Target, immunity protein 53 of a polymorphic toxin system from Pseudomonadota: MNDLIEALQDWYARQCNDTWEHSFGVEISNIDNPGWKIKITGASKRSILNTRIDRNETDWININADDTSFNAYGGPPNLQELLEAAVNWVHTAKNPDE

Starting binder, a nanobody (VHH) numbered sequentially along its chain: QVQLVESGGGLVQAGDSLRLSCAASGLISSIKVMGWFRQAPGREREFVASILKSIPFLYGTDSVKGRFAISRDNAKNTMYLQMNSLKPEDTAVYYCAANSRYNLEPKSDYWGQGTQVTVSS

The two are predicted to dock like this:
């Protein structure tokens, strides 16, 4: 858990430049389904990801990300999995064109 | 210490399918992410796909996304890359990789030996 928090925090801190953070960032909130939402905006050259995993009524994941934004939803017990996916998405995908 | 053993490569015709396997052994509880890289002759190694438990990440172009799928059997500690509708440009050495962190980088913690995939037209 601490590794996930530190990795996400480090990414966010590296983006801040007195301009980017006024329009982009990381949001973590609850949804009334119930569950969790993680939204990340302002990235670049990330992997495209569209996945849905349904295990039962309370244990599920729905993630849609493009090369710049990440939108993940899950049930009440899925916060750690959503954080794992978010950290992977922001930190992986070294593009040969970079 | 983790060992990664790849299998499933070979010579196929354009349009064929192959499934690559990567079996992990050793201190596997420390592994957070597994994935595939490939390297074609004269090209730099490129990321193909990764997987966190059962959540796949596909990198690259739309052509890879619609044709390749990654999966993981956690009970067998084995990752698979299903490659469909293969094209000559998919010819490369495919490498299995793993990290104890939640990301993959060119300097991943563990690498397999590579398996050759050759797609003839």
């Amino acid at each position: 858990m601490n590794d996930l928090i530190e990795a996400l925090q480090d990414w966010y801190a590296r983006q801040c430049n007195d301009t980017w953070e006024h329009s982009f960032g990381v949001e973590i909130s609850n949804i009334d389904n119930p569950g969790w939402k993680i939204k990340i905006t302002g990235a670049s050259k990330r992997s495209i990801l569209n996945t849905r995993i349904d295990r039962n009524e309370t244990d599920w994941i729905n993630i849609n990300a493009d090369d710049t934004s990440f939108n993940a939803y899950g049930g009440p017990p899925n916060l750690q999995e959503l954080l794992e996916a978010a950290v992977n998405w922001v930190h992986t995908a070294k593009n040969p064109d970079e | 210490q983790v060992q990664l053993v790849e299998s499933g490569g070979g010579l196929v015709q354009a349009g064929d399918s192959l499934r690559l396997s990567c079996a992990a052994s050793g201190l596997i509880s420390s592994i957070k992410v597994m994935g595939w890289f490939r390297q074609a002759p004269g090209r730099e190694r490129e990321f193909v796909a990764s997987i966190l438990k059962s959540i796949p990440f596909l990198y690259g172009t739309d052509s890879v996304k619609g044709r390749f799928a990654i999966s993981r059997d956690n009970a067998k500690n084995t990752m698979y890359l299903q490659m469909n509708s293969l094209k000559p440009e998919d010819t490369a050495v495919y490498y299995c990789a793993a990290n104890s962190r939640y990301n993959l980088e060119p300097k991943s913690d563990y690498w397999g030996q590579g398996t050759q995939v050759t797609v003839s037209s």

The site combines a target helix carrying E81, E84, A85, V87, N88 and H91, neighbouring strands carrying L49, I53, R55 and I61, and the loop from T92 onward. The binder's CDR2 spans the strands and helix, while CDR3 meets the helix, the loop and target L4. Every structure and outcome here is computed, with none measured in a laboratory. Each design modifies the template, meaning the best binder so far.

## Design 1: L52->F/P56->L

In CDR2, L52 rests against target E84 and N88, while P56 grazes target L49 and T51. The pair is a predicted loss for binding, and the template stays. No reliable pose emerges. Phenylalanine may crowd the helix, or removing proline may loosen the loop.

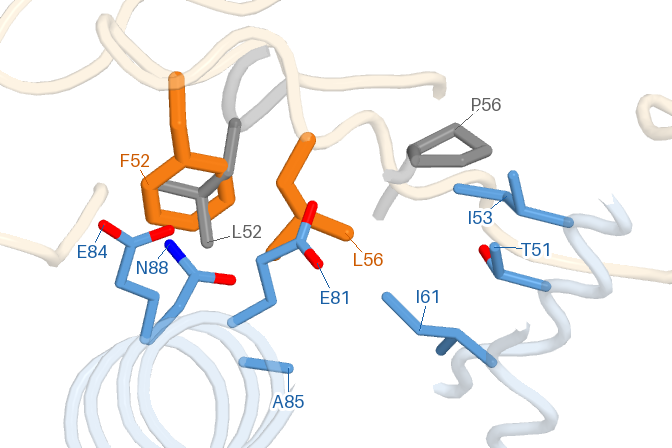
L52->F/P56->L near target T51, E84 and N88, with old side chains gray, new ones orange and target residues blue. Here and below, any dashes link polar atoms that lie close in one sampled model; the text counts only contacts that most of the models share.

## Design 2: L52->F/I55->K

The same phenylalanine accompanies a replacement of CDR2's I55, which lies against target I61 and E81. With both built in, the target is expected to find a much looser partner. The pose is uncertain. Lysine could in principle pair with E81, but it plausibly suits the nonpolar I61 poorly, and F52 remains a suspect.

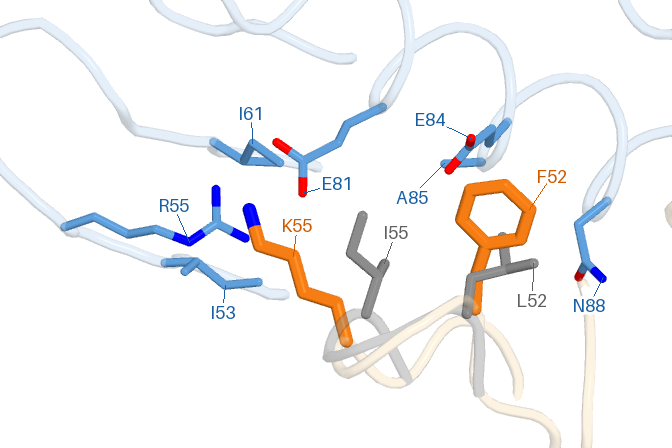
L52->F/I55->K laid onto the template's pose, near target I61, E81 and E84.

## Design 3: P56->D/F57->H/L58->Y

Binder F57 sits against target L49, A85, N88 and W89. Its neighbours make only light contact, P56 with target L49 and T51, and L58 with target S47 and I48. Modelled binding is far down against the template. With no dependable pose, the cause is open, though three adjacent replacements could reshape CDR2.

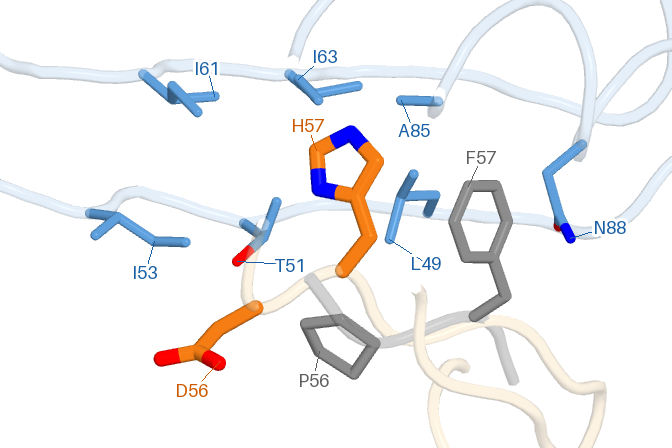
P56->D/F57->H laid onto the template's pose, near target L49, T51 and A85.

## Design 4: F57->T/L58->S/L104->H

Two large CDR2 side chains become small and polar: F57, on the target's L49 and A85 patch, and the lightly engaged L58. In CDR3, L104 hydrogen-bonds through its backbone to target T92. The set is a large predicted loss and is discarded. The binder cannot be placed with confidence. Stripping so much nonpolar surface from CDR2 may contribute.

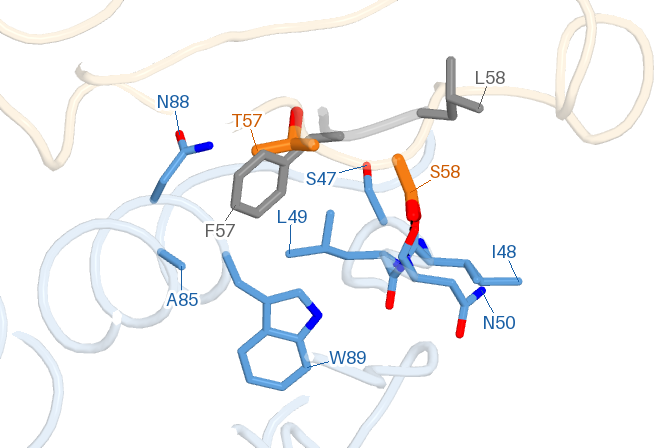
F57->T/L58->S near target I48, L49, A85 and W89.

## Design 5: N103->Y/S108->A

Both positions are in CDR3, where N103 touches target H91 and S108 has no lasting contact. The target is expected to find this binder a much tighter partner, and it becomes the template.

Y103 covers target V87 as well as H91. Binder Y59 gains a hydrogen bond to target N88 and contact with T92, and binder E105 bonds to the backbone of target A93. Binder L52 loses its contact with N88, and L104 its bond to T92. A broad ring lying on the helix is the likely benefit, since A108 stays off the target, but neither replacement is tested alone.

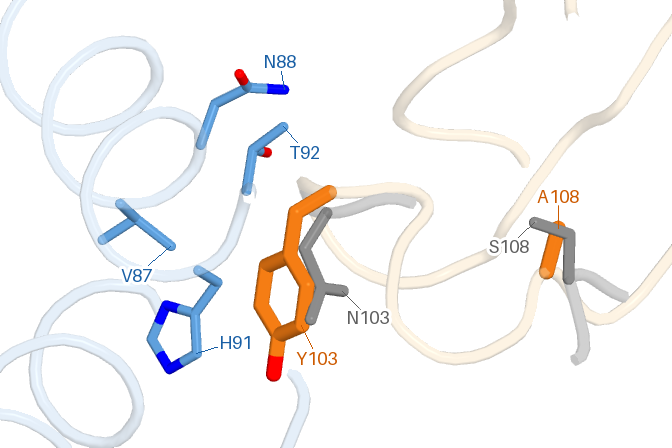
N103->Y/S108->A with target V87, N88, H91 and T92.

## Design 6: S50->F/L58->F/Y103->F

In CDR2, S50 brushes target N88 and L58 brushes target I48, while CDR3's Y103 lies on target V87 and H91. Predicted binding is sharply down, so the template holds.

F50 presses on target L49 and N88, F58 remains marginal, and F103 keeps the tyrosine's partners while adding N88. Binder F57 leaves N88 and picks up target T51 and I63. Crowding around N88 may be the problem, although the missing tyrosine hydroxyl could also matter.

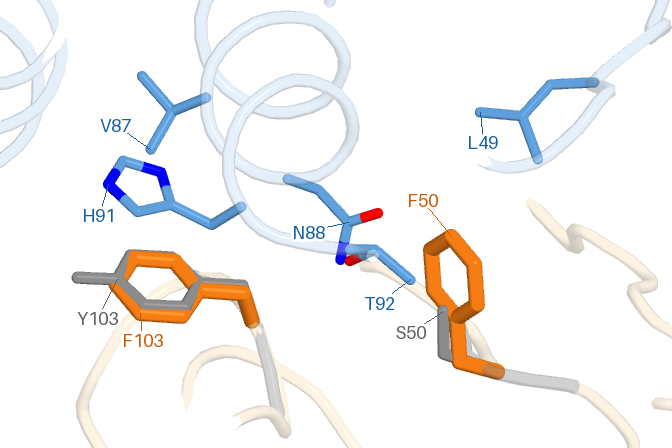
S50->F/Y103->F near target L49, V87, N88 and H91.

## Design 7: I55->D/R101->D

Binder I55 contacts target I61, I63 and E81, while R101 in CDR3 has no stable partner. The two aspartates are a large computed loss and are dropped. No trustworthy pose results. D55 would put a negative charge beside E81 and remove nonpolar contact, a plausible double penalty.

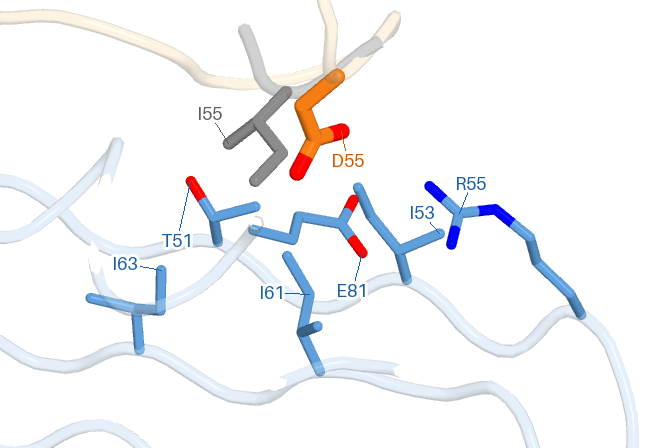
I55->D near target I61, I63 and E81.

## Design 8: R101->W/Y102->T

Next to the unengaged R101, binder Y102 lies against target L4 and E84 and bonds through its backbone to target N88. The target is predicted to find this design a far looser partner than the template.

W101 reaches target N2. T102 keeps L4 and the backbone bond but loses E84, and binder S54 loses its bond to target R55. Threonine probably fills too little of the space the ring occupied.

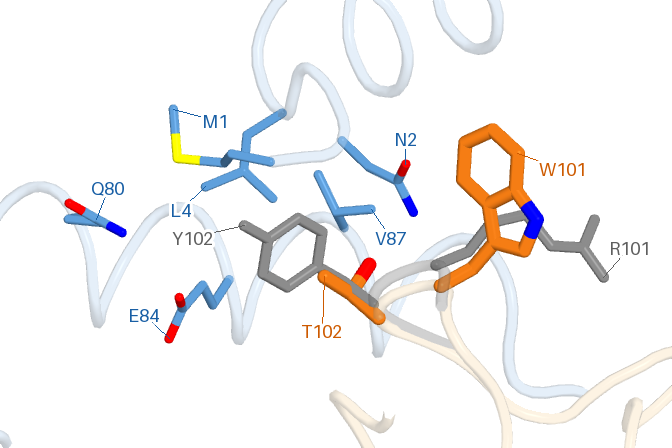
R101->W/Y102->T near target N2, L4 and E84.

## Design 9: V33->R/Y102->L/E105->I

V33 in CDR1 skims target N88, Y102 contacts target L4, E84 and N88, and E105 bonds to the backbone of target A93. Modelled binding is far below the template's. The pose is unresolved, so blame cannot be assigned. Arginine may crowd N88, leucine lacks the ring, and isoleucine cannot make the glutamate's hydrogen bond.

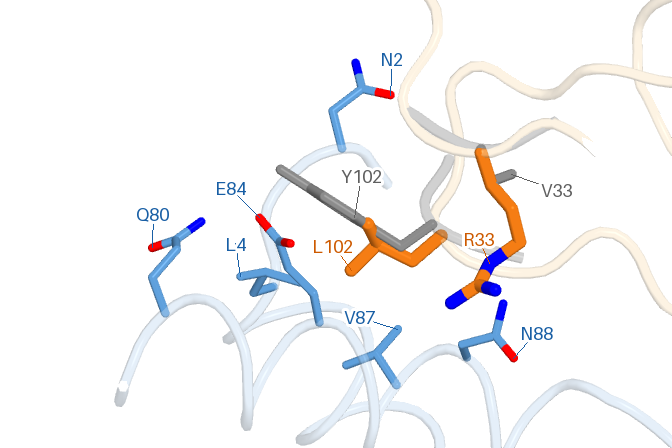
V33->R/Y102->L laid onto the template's pose, near target L4, E84 and N88.

## Design 10: Y102->E/E105->D

Here an acid replaces the ring on target L4 and E84, and the side chain bonded to target A93 is shortened. This is a predicted loss, and the template is unchanged.

E102 keeps the tyrosine's contacts but brings its charge close to E84, where repulsion is likely. D105 only grazes target A93 and P96. The pose shifts: binder F57 leaves target L49 and A85, and binder S54 trades target R55 for E84. New contacts from binder L52 and D62 apparently fail to compensate.

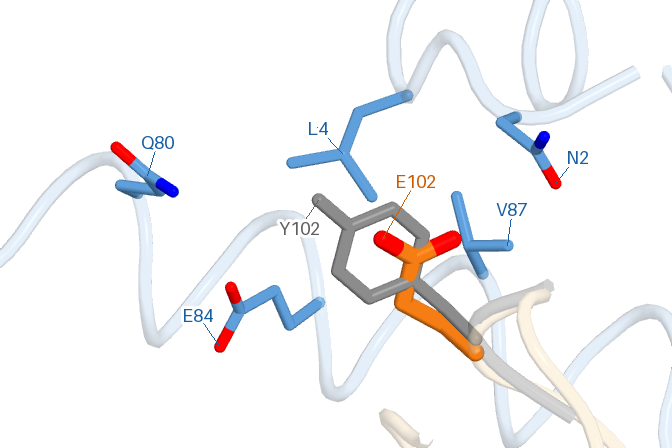
Y102->E near target L4, Q80 and E84.

## Design 11: I55->M/F57->W

Binder I55 touches target I61, I63 and E81, and F57 touches target L49, A85 and N88. The target is expected to find an essentially unchanged partner, so neither replacement is kept.

M55 swaps I63 for target I53. W57 holds L49 and reaches target T51 but leaves the helix, and binder S54 again switches from R55 to E84. The new contacts seem merely to offset the old.

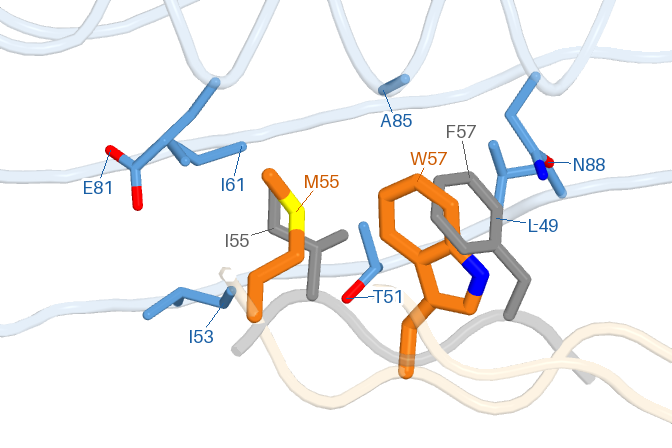
I55->M/F57->W near target L49, T51, I53 and I61.

## Design 12: S54->E/E105->D

In CDR2, S54 hydrogen-bonds to target R55 and E81, while CDR3's E105 bonds to target A93. Computed binding is about flat, and the template stays.

E54 barely reaches target I53 and R55, forming no salt bridge, and D105 has no steady partner. In a shifted pose, binder Y59 loses target N88 and T92, while binder Y103 and L104 engage T92. Neither original side chain's bonding appears indispensable.

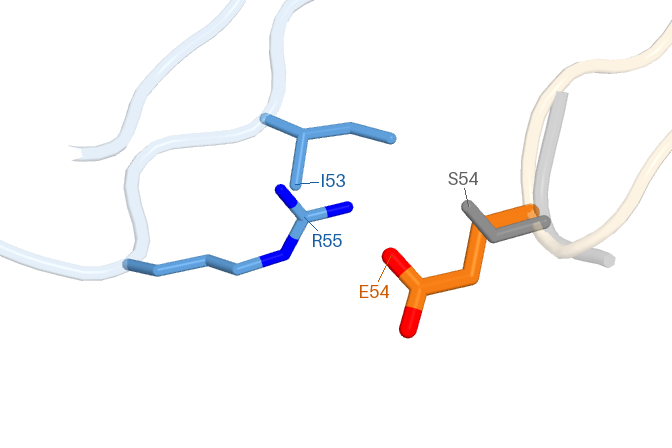
S54->E near target I53 and R55, with the old binder laid onto the new pose.

## Design 13: F57->I/S100->R

Binder F57 lies on target L49, A85 and N88, whereas S100 in CDR3 has no regular contact. The pair is a predicted gain and becomes the template.

I57 keeps L49 and A85 but releases N88. Binder Y59 now meets target W89, and S54 loses its bond to R55. The smaller residue may give Y59 room. R100 makes no steady contact, though its charge could complement this acidic target from a distance.

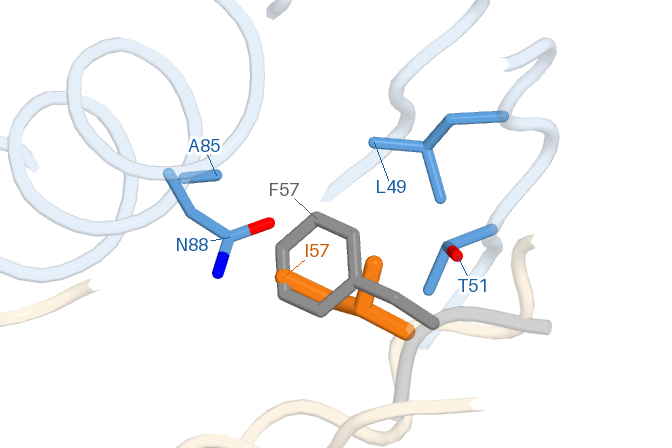
F57->I near target L49, T51, A85 and N88.

## Design 14: I55->T/I57->L

Binder I55 now contacts target I53, I61 and E81, and I57 contacts target L49 and A85. The target is predicted to find much the same partner, and both isoleucines remain.

T55 exchanges its packing for a hydrogen bond to E81, while L57 keeps both partners and adds N88. Position 55 thus seems to accept a neutral polar group.

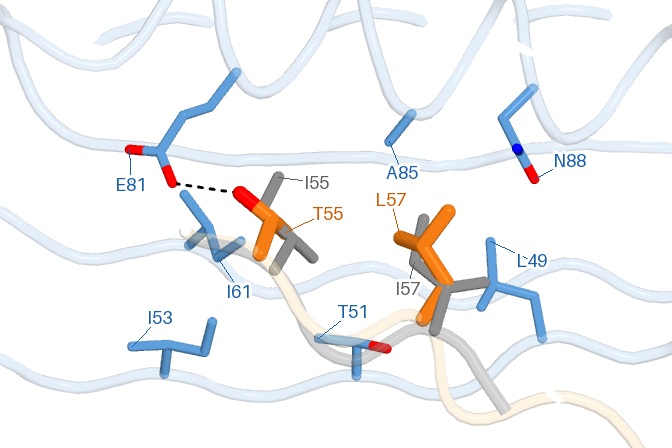
I55->T/I57->L near target L49, I61, E81 and A85.

## Design 15: S50->R/S54->D

Of these CDR2 serines, S50 lightly touches target N88 and S54 bonds to target E81. Modelled binding is steeply down, and both replacements are rejected. No convincing pose is found. Arginine may be too large beside N88, as phenylalanine seemed to be. Aspartate could repel E81, though design 12 tolerates an acid at 54.

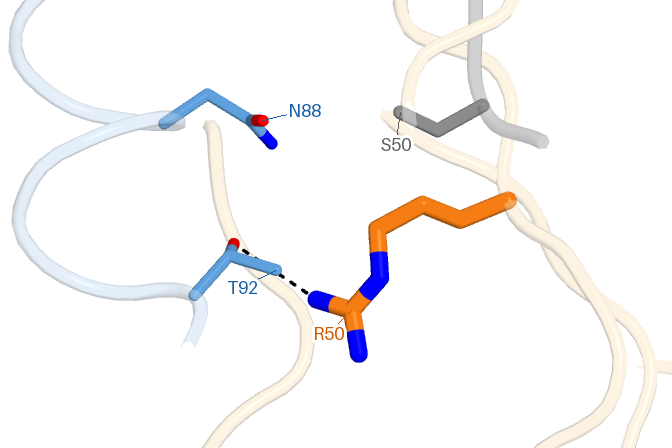
S50->R near target N88 and T92.

## Design 16: Y59->M/Y103->L/E105->H

In CDR2, Y59 spans target S47, I48, L49, W89 and T92 and bonds to N88. In CDR3, Y103 covers target V87 and H91, and E105 bonds to A93. The combination is a large predicted loss, leaving the template in place. The pose is indeterminate. Disturbing both loops' hold on the helix and its adjoining loop may be too much at once.

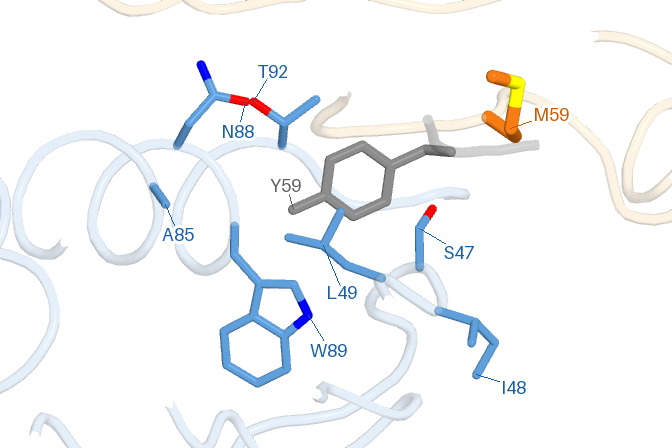
Y59->M near target L49, N88, W89 and T92.

## Design 17: S50->N/I57->Q/Y59->L

All three are in CDR2. S50 brushes target N88, I57 rests on target L49 and A85, and Y59 has its broad footprint and bond to N88. The target is expected to find a tighter partner, and this becomes the template.

Binder N50 now hydrogen-bonds to N88, Q57 lies against target I53, and binder L52 gains A85. L59 only grazes target L49, N50 and T51. The asparagine plausibly takes over the tyrosine's bond, but the contacts do not fully explain a gain despite so much lost packing.

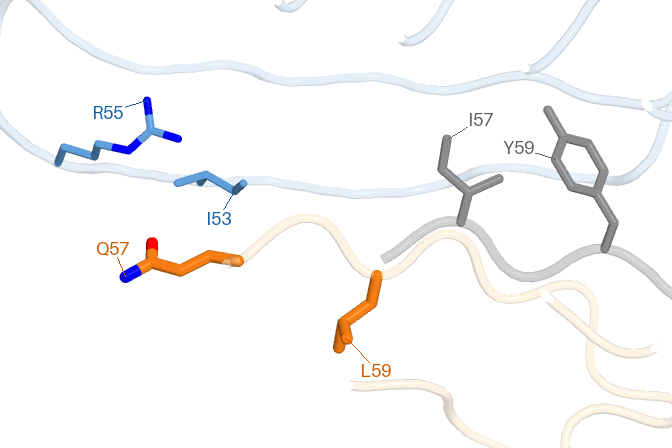
I57->Q/Y59->L near target I53 and R55, with the old binder laid onto the new pose.

## What the target wants

Design 17 is the best overall, with a confidently modelled interface and predicted binding far above the start. It carries S50->N/F57->Q/Y59->L/S100->R/N103->Y/S108->A.

Final sequence: QVQLVESGGGLVQAGDSLRLSCAASGLISSIKVMGWFRQAPGREREFVANILKSIPQLLGTDSVKGRFAISRDNAKNTMYLQMNSLKPEDTAVYYCAANRRYYLEPKADYWGQGTQVTVSS

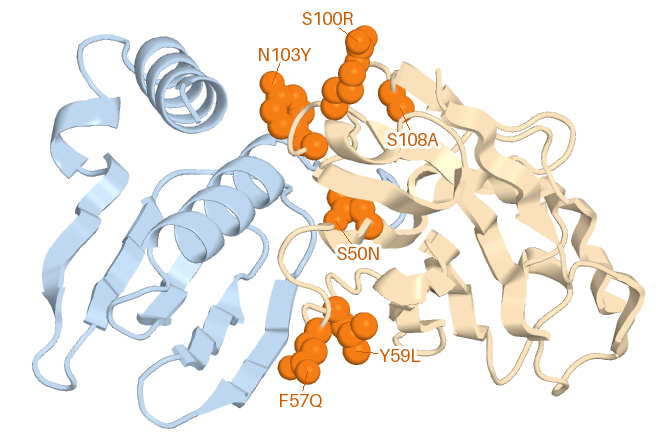
The final complex, with the target pale blue, the binder pale orange and side chains that differ from the start as orange spheres.

The predictions favor a binder centred on the target helix. In CDR3, that means tyrosine at 102 against target L4 and E84, with its backbone bonded to N88, and tyrosine at 103 over V87 and H91. Glutamate at 105 reaches the A93 backbone, though that bond appears negotiable, and framework F47 supports this end at target T92 and N95.

In CDR2, they favor a compact hydrogen-bonding residue at 50 facing N88, leucine at 52 on the helix, and an uncharged residue at 55 near target I61 and E81. Positions 57 and 59 need not be aromatic, but what suits them seems to depend on their neighbours.

They disfavor bulk at 50 or 52, charge at 55, and loss of the ring at 102, including to an acid beside E84. Because every design combines replacements, these preferences remain inferences.